Scientist: The target is a YchJ-like middle NTF2-like domain-containing protein from Rheinheimera: MNCYCGKPGRYQDCCQPCHTGQSPAQTAEQLMRSRFSAYVLQLVPYIADTYYPAIQSADALAEISAFAGNARFLALLVLAAGDTPTVNPAQFPLLRPDSLAVNSAVFSYVHFKVWFLSADKLHLLEEHSRFVRIDGHWHYVDGVLLPHPVLKIGRNDLCPCGSGKKFKACPPHWLNHQPAPARPPR

The starting design is a 65-residue minibinder: MKIYKKLKSFKSPKEALKYLKELERKVESGEINYDDFSEEEKNEIDQLFPLIGFLEGNLIAILPQ

Structure prediction before any mutation:
């Protein structure tokens, strides 16, 4: 059994210590994986608190809750993580790496893919994300989103999780499997 | 990519997000009819509207195609 984030091991030994505050995320990758698990579990305060700056607006919290509640998350794949930007740094929308605010900041980067279902359509969220460590804690700052077409999936189609089951019958814990490749729309 | 192009045209990520949220409101209320969008625009709407909650904290730059 894998954690919701896809790493081997139980949730209790992977993302749960981040969620409870027992052990804060030690890397940007760990933070990103813990945020994915928080979306699966709809831990809205954790998601809001791990943005930089933290989200406190009631309207913004409601939007976060709506995304987490309306999506059926299928898989997370981390393609790269580390201190080196995964895209041209000038493409990040908020900060340049060499700004004056950066002198005390430590940045790290994650390139990831997330598959989720919304309104019975398959979505692929691909992002080159930037994270900052401030006072020993990692936060999600911004990212560069790569667009992907949304694909229809029928109830009797094979579930994209790779379980071999029909979409309508796939068990919730399939998050521990790699997704099937997306098919183009007809 | 008319909607993505429009989002990229804003000078600030906050203004782009405000535009996207207003577009969602108009479509949901029926002020704008979803069926009147082109097939490309419908796919863009389907990509973006579920992600508003993900985008709320920080607007993500959208790369050119």
């Amino acid at each position: 059994m894998n954690c919701y984030c896809g790493k081997p091991g139980r949730y209790q030994d992977c993302c749960q210590p981040c969620h409870t505050g027992q052990s804060p995320a030690q890397t940007a990758e760990q933070l990103m994986r813990s945020r994915f698990s928080a979306y699966v579990l709809q831990l809205v305060p954790y998601i809001a608190d791990t943005y930089y700056p933290a989200i406190q607006s009631a309207d913004a919290l409601a939007e976060i809750s709506a995304f987490a509640g309306n999506a059926r998350f299928l898989a997370l794949l981390v393609l790269a993580a580390g201190d080196t930007p995964t895209v041209n740094p000038a493409q990040f929308p908020l900060l340049r790496p060499d700004s004056l605010a950066v002198n005390s900041a430590v940045f790290s980067y994650v390139h990831f893919k997330v598959w989720f279902l919304s309104a019975d359509k398959l979505h692929l969220l691909e992002e080159h994300s930037r994270f900052v460590r401030i006072d020993g804690h990692w936060h999600y700052v911004d990212g560069v989103l790569l667009p992907h077409p949304v694909l229809k999936i029928g109830r009797n189609d094979l579930c994209p999780c790779g379980s071999g089951k029909k979409f309508k019958a796939c068990p919730p814990h399939w998050l521990n499997h790699q997704p099937a490749p997306a098919r183009p729309p007809r | 990519m008319k909607i993505y192009k429009k989002l990229k045209s804003f000078k600030s990520p906050k203004e782009a997000l405000k535009y996207l949220k207003e577009l969602e409101r108009k479509v949901e209320s029926g002020e704008i009819n979803y069926d009147d969008f082109s097939e490309e625009e419908k796919n863009e709407i389907d990509q973006l509207f579920p992600l508003i909650g993900f985008l709320e904290g920080n607007l993500i730059a959208i790369l050119p195609q």

Where do they meet?

Colleague: The binder's third helix lies against target helix residues E63 and F67 and strand residues including F116, H123, L125 and Y140, and reaches the target loop around H148 to V150. The binder's tail follows target V141 to L145. Every structure and outcome here is computed, with no binding measurements behind it.

Scientist: What happens with P50E and E56K in the binder?

Colleague: Predicted affinity falls sharply. P50, in the third helix, rests on target H123, and E56, in the following loop, on target A60 and E63. The mutant cannot be placed reliably, so its new contacts are unknown.

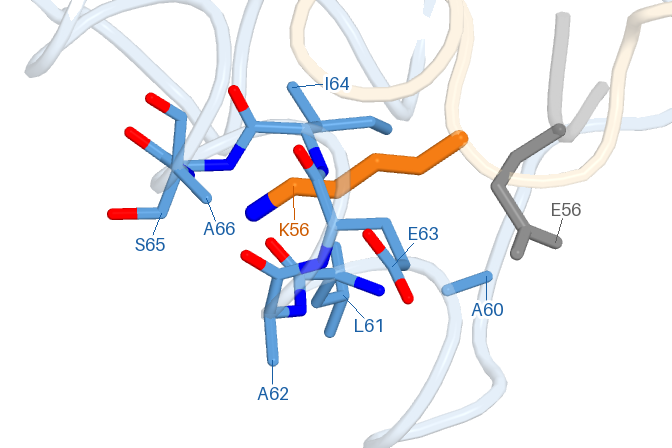
E56K overlaid on the earlier pose, with the old side chain gray, the new one orange and target residues, including A60 and E63, blue. Throughout, dashed lines are the polar contacts of just the one model drawn; some don't hold up in repeat predictions, and the text doesn't count them.

Scientist: And N43S with L51H?

Colleague: That comes out far behind in the prediction. N43 hydrogen-bonds to the backbone of target V150, while L51 nestles against target F67, F116 and L125. Serine may be too short for that bond, and polar histidine probably suits the greasy patch poorly.

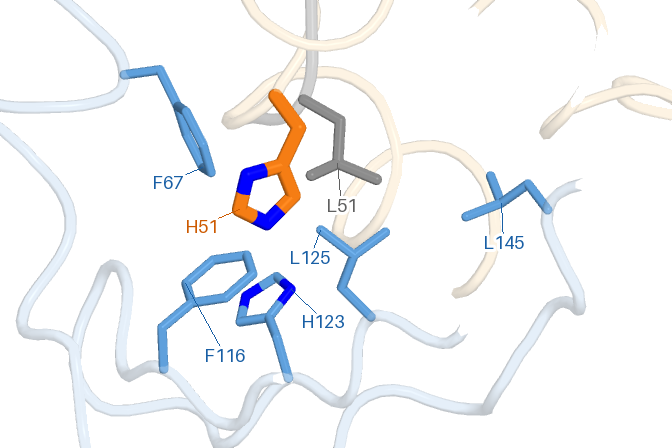
L51H on the earlier pose, near target F67, F116 and L125.

Scientist: How about Q47A and F54Y?

Colleague: They are expected to hurt badly. Q47 hydrogen-bonds to the backbone of target H148, which alanine's side chain cannot do. F54 lies among target F67, L125, E127 and Y140. Tyrosine keeps the ring and adds a hydroxyl, but its own effect cannot be separated here.

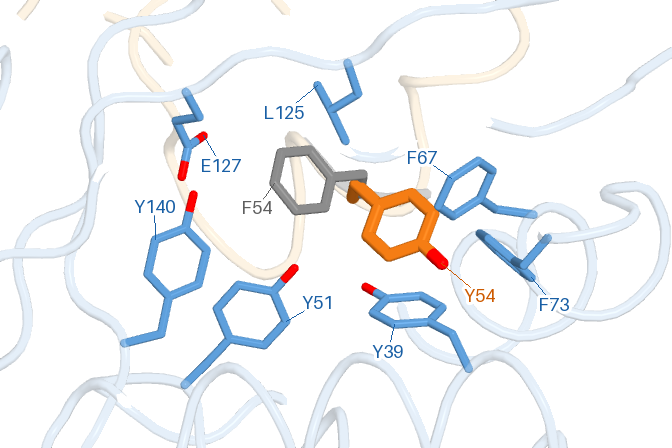
F54Y on the earlier pose, among target F67, L125, E127 and Y140.

Scientist: What about D46T with E56K?

Colleague: Predicted affinity falls. D46, in the third helix, forms a salt bridge with target K121, and threonine lacks the charge for it. The drop is smaller than when E56K accompanies P50E, suggesting that D46T is the less costly partner.

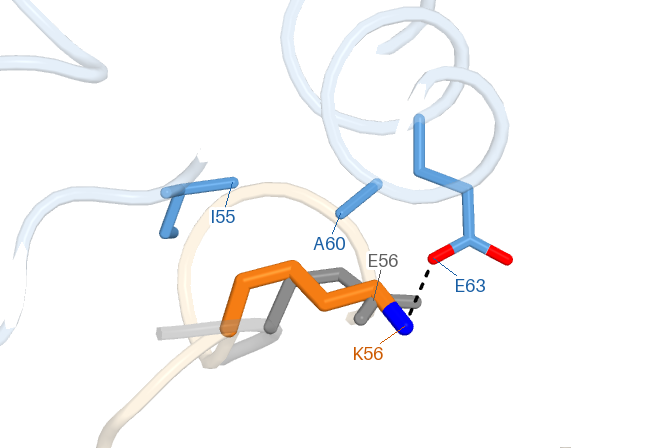
E56K beside target I55, A60 and E63.

Scientist: And Y4R with G53Q?

Colleague: These are predicted to destabilize the complex greatly. Binder Y4, in the first helix, leans on target P147. G53 just grazes target Y51, E63, I64 and F67, so there may be little room for glutamine, though the mutant's placement is uncertain.

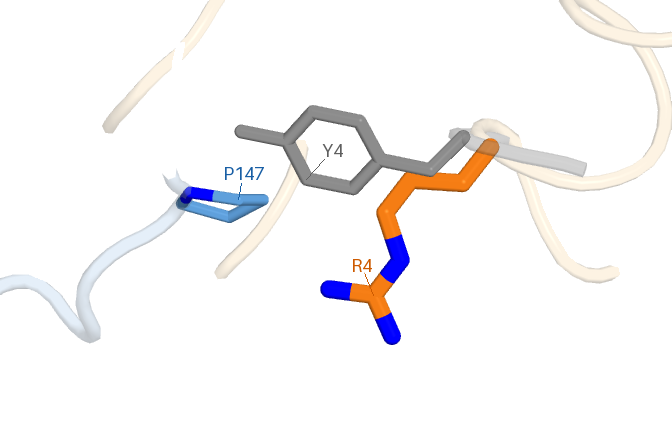
Y4R on the earlier pose, next to target P147.

Scientist: What do Q47V and A61G do?

Colleague: The mutant trails by a wide margin in the prediction. Valine cannot supply glutamine's hydrogen bond to target H148. In the tail, A61 touches target P93 and pairs its backbone with target G143 and L145. Glycine could keep those bonds, but its flexibility may loosen the segment.

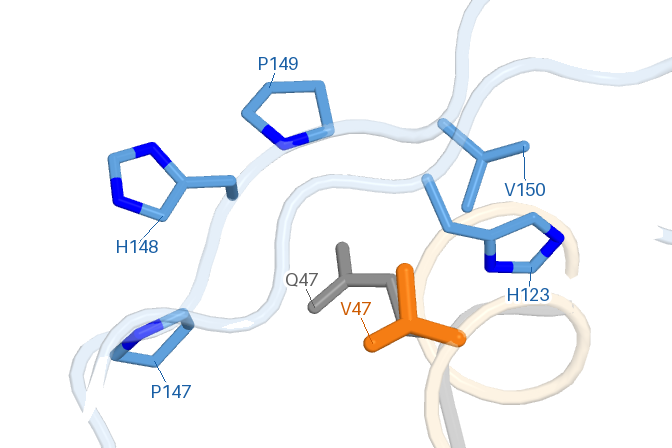
Q47V on the earlier pose, near target H148 and V150.

Scientist: How does D46S with E56R fare?

Colleague: Predicted affinity drops steeply. Serine gives up the charge that pairs with target K121. Arginine at binder position 56 might seem a natural partner for target E63, but any attraction fails to rescue this combination.

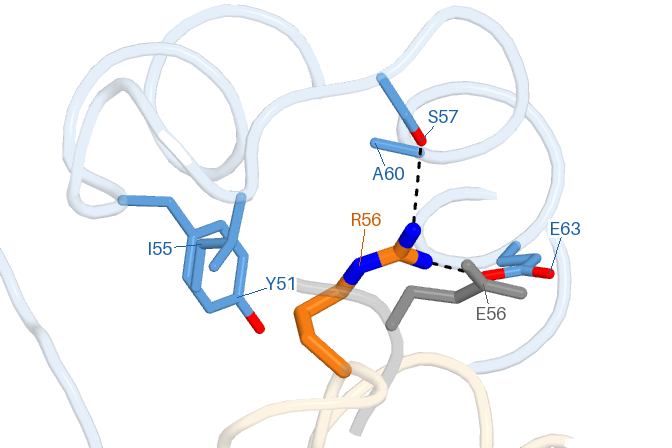
E56R with target Y51, I55, A60 and E63.

Scientist: And P13Q with I60V?

Colleague: They are expected to hurt. P13, in the second helix, only brushes target P93 and L94, and I60, in the tail, sits on target G143. Valine is a carbon smaller, but such light contacts do not clearly explain the loss.

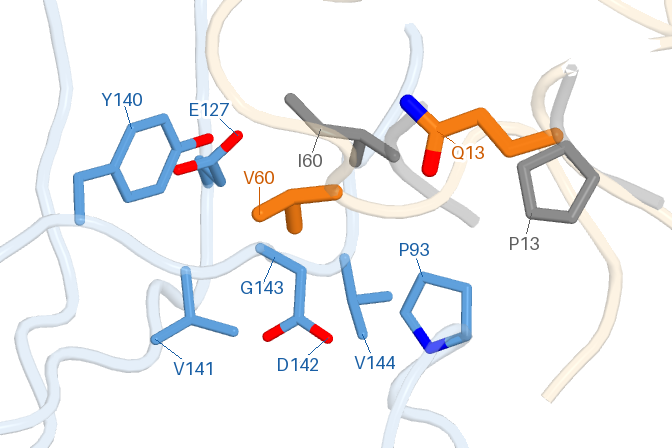
I60V and P13Q on the earlier pose, near target P93 and G143.

Scientist: What about Q47L and E56R?

Colleague: That pair lands far behind in the prediction. Leucine retains roughly glutamine's bulk for target H148 and V150, yet lacks its hydrogen-bonding amide. Arginine again changes the size and charge beside target A60 and E63, so either could be responsible.

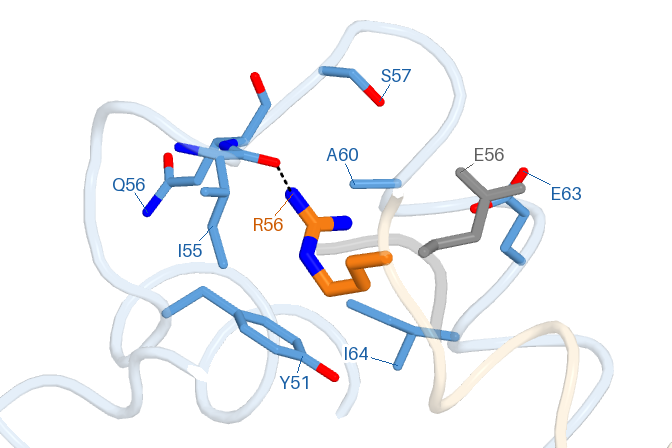
E56R among target I55, A60, E63 and I64.

Scientist: And F54I with G57D?

Colleague: A large loss of affinity is predicted. Branched isoleucine probably cannot reproduce the ring's fit against target F67 and Y140. G57, in the loop, skims target Y51 and I55, where aspartate would add bulk and charge near largely nonpolar side chains.

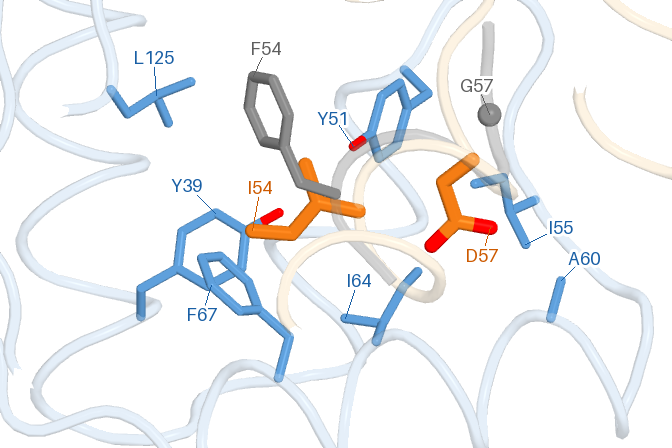
F54I and G57D on the earlier pose, with target Y51, I55 and F67.

Scientist: What happens with Q47A and L63E?

Colleague: The complex is predicted to be much less stable. Binder L63, in the tail, covers target Q91 and V144, and glutamate would make that contact charged. Alanine again removes the amide that reaches target H148. Repeated losses with different partners suggest that Q47 matters.

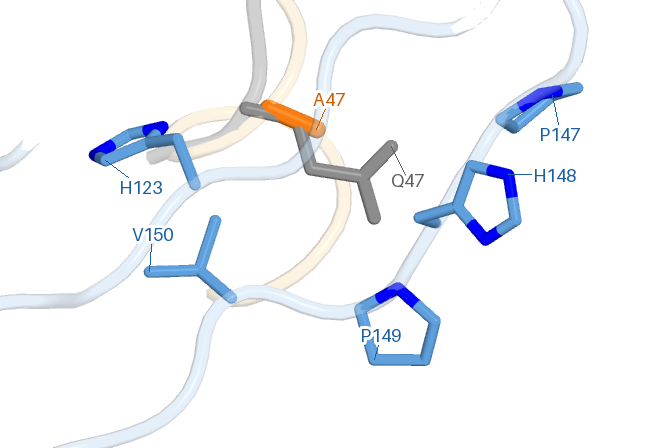
Q47A on the earlier pose, facing target H148 and V150.

Scientist: How about I60L with L63R?

Colleague: Together they are expected to hurt considerably. Leucine alters the branching over target G143, and arginine brings charge toward target V144. Both charges at binder position 63 now appear in losing mutants, which may reflect a nonpolar preference, although neither appears alone.

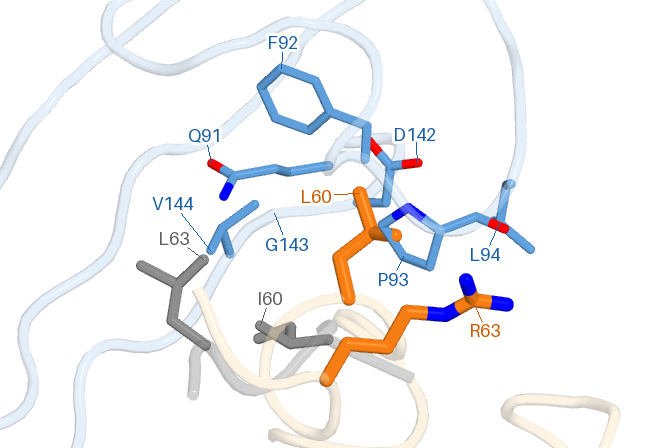
L63R and I60L on the earlier pose, by target Q91, G143 and V144.

Scientist: And F54L with N58D?

Colleague: Predicted affinity falls a long way. Leucine removes the aromatic ring at binder position 54. N58, in the loop, hydrogen-bonds to the backbone of target Y52 and V141. Aspartate cannot donate hydrogen bonds as asparagine does, and nearby target D142 may repel it.

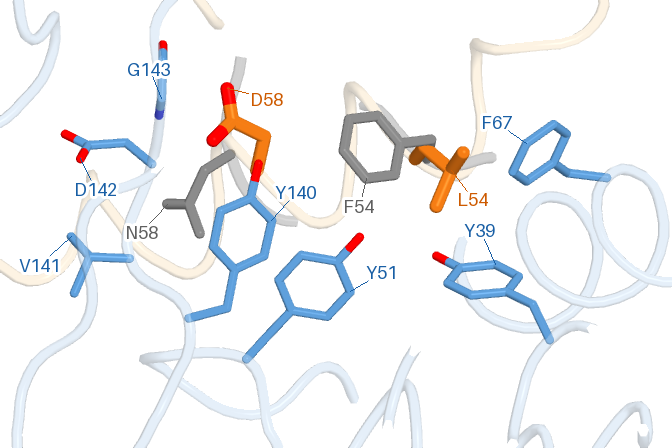
F54L and N58D on the earlier pose, with target F67, Y140, V141 and D142.

Scientist: What do L51V and A61H give?

Colleague: The mutant comes out behind in the prediction. Valine stays hydrophobic but probably reaches less far toward target F67, F116 and L125. Histidine might crowd the place where binder A61 pairs with the target backbone, though no dependable structure confirms this.

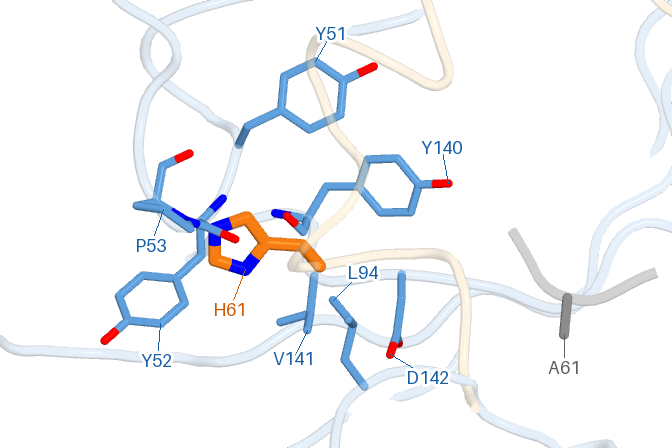
A61H on the earlier pose, with target Y52, L94 and V141.

Scientist: And L51Y with I52N?

Colleague: These are predicted to destabilize the complex severely. Tyrosine may be too large or polar for the patch that binder L51 occupies. Its neighbor I52 rests against target E63, and asparagine offers less nonpolar surface and generally favors a helix less.

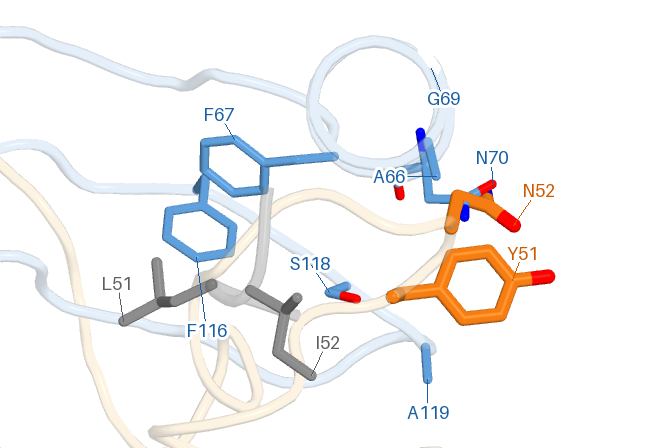
L51Y and I52N on the earlier pose, near target F67 and F116.

Scientist: What about S12E and E56Q?

Colleague: Predicted affinity rises greatly, and both carry forward in the best design so far. Binder S12, in a loop, has no consistent target contact, and E12 merely brushes target L95. Where E56 rests on target A60 and E63, Q56 hydrogen-bonds to E63 and fits against target Y51, I55, A60 and I64. Binder K21 also gains a salt bridge to target E63, while binder E24 no longer sits close to that like charge. Replacing an acid with a neutral amide plausibly relieves repulsion, but neither substitution is isolated.

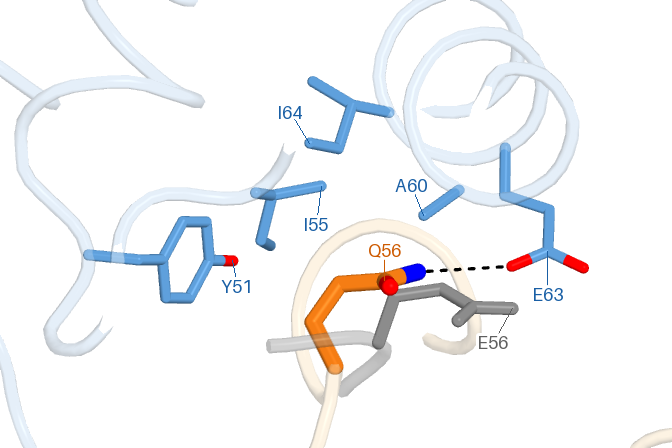
E56Q among target Y51, I55, A60, E63 and I64.

Scientist: On that background, what do E24R and F54Y do?

Colleague: They are expected to help, making this the best design so far. In the second helix, E24 now lacks a steady contact, whereas R24 forms a salt bridge with target E63, replacing the one from binder K21. Y54 keeps the ring's packing and the backbone hydrogen bond to target Y51, and adds hydrogen bonds to target E127 and Y140. Nearby packing shifts too, with binder P50 reaching target S118 and binder I52 leaving target E63. Either substitution could contribute, and the earlier loss involving F54Y may reflect Q47A or the different background.

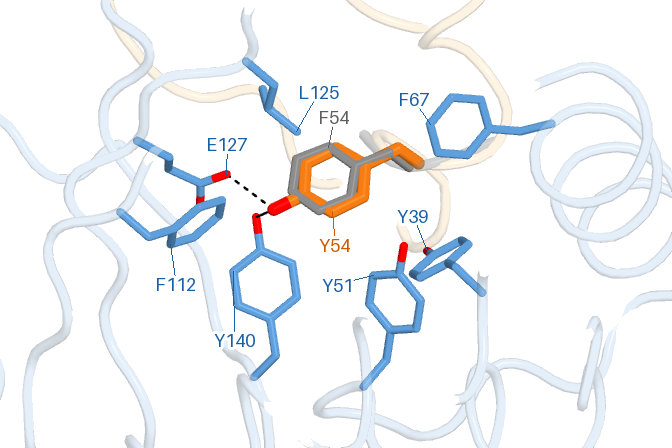
F54Y surrounded by target Y39, F67, L125, E127 and Y140.

Scientist: And Y4Q with A61E?

Colleague: The prediction puts that far behind the best design so far. Binder Y4 lies on target P147, and A61 by now only lightly touches target P93 and G143 to L145. The mutant docks differently, and neither new residue holds a steady contact. Losing the ring against proline, or adding charge beside a nonpolar stretch, could explain the shift.

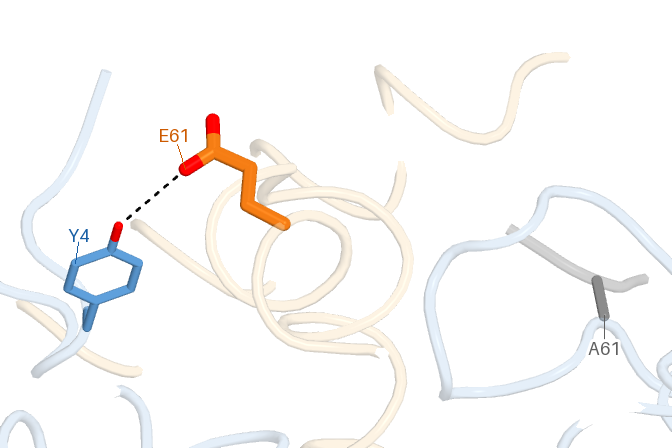
A61E with the old binder overlaid on the new pose, alongside the target's own Y4.

Scientist: Which design is best overall?

Colleague: The one carrying S12E, E24R, F54Y and E56Q, which is far ahead of the start in the prediction and has a confidently modelled interface: MKIYKKLKSFKEPKEALKYLKELRRKVESGEINYDDFSEEEKNEIDQLFPLIGYLQGNLIAILPQ

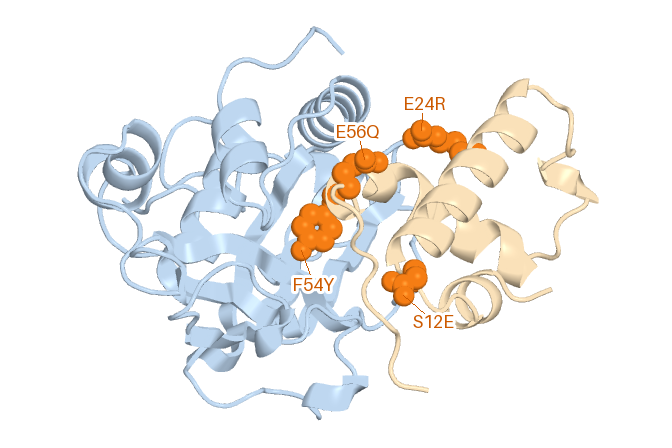
The whole final complex, with the target pale blue, the binder pale orange and side chains that differ from the start as orange spheres.

Scientist: So what does this target want from a binder?

Colleague: The predictions favor an interface carried by the binder's third helix. At its center, leucine at 51 fits target F67, F116 and L125, and an aromatic ring fills position 54, where tyrosine can also bond to target E127 and Y140. Along the same helix, binder P50 meets target H123, acidic D46 pairs with target K121, and the amides N43 and Q47 hold the backbone of the target loop. Binder Y4 adds a ring against target P147.

Around target E63, they favor a neutral amide at binder position 56 and a positive charge reaching from the second helix, as R24 does. They disfavor mutants with lysine or arginine at 56, without the acid at 46 or amide at 47, with aliphatic residues at 54, with bulk replacing G53 or G57, or with charge at 61 or 63. Because the substitutions all come in pairs, each single-position preference remains an inference.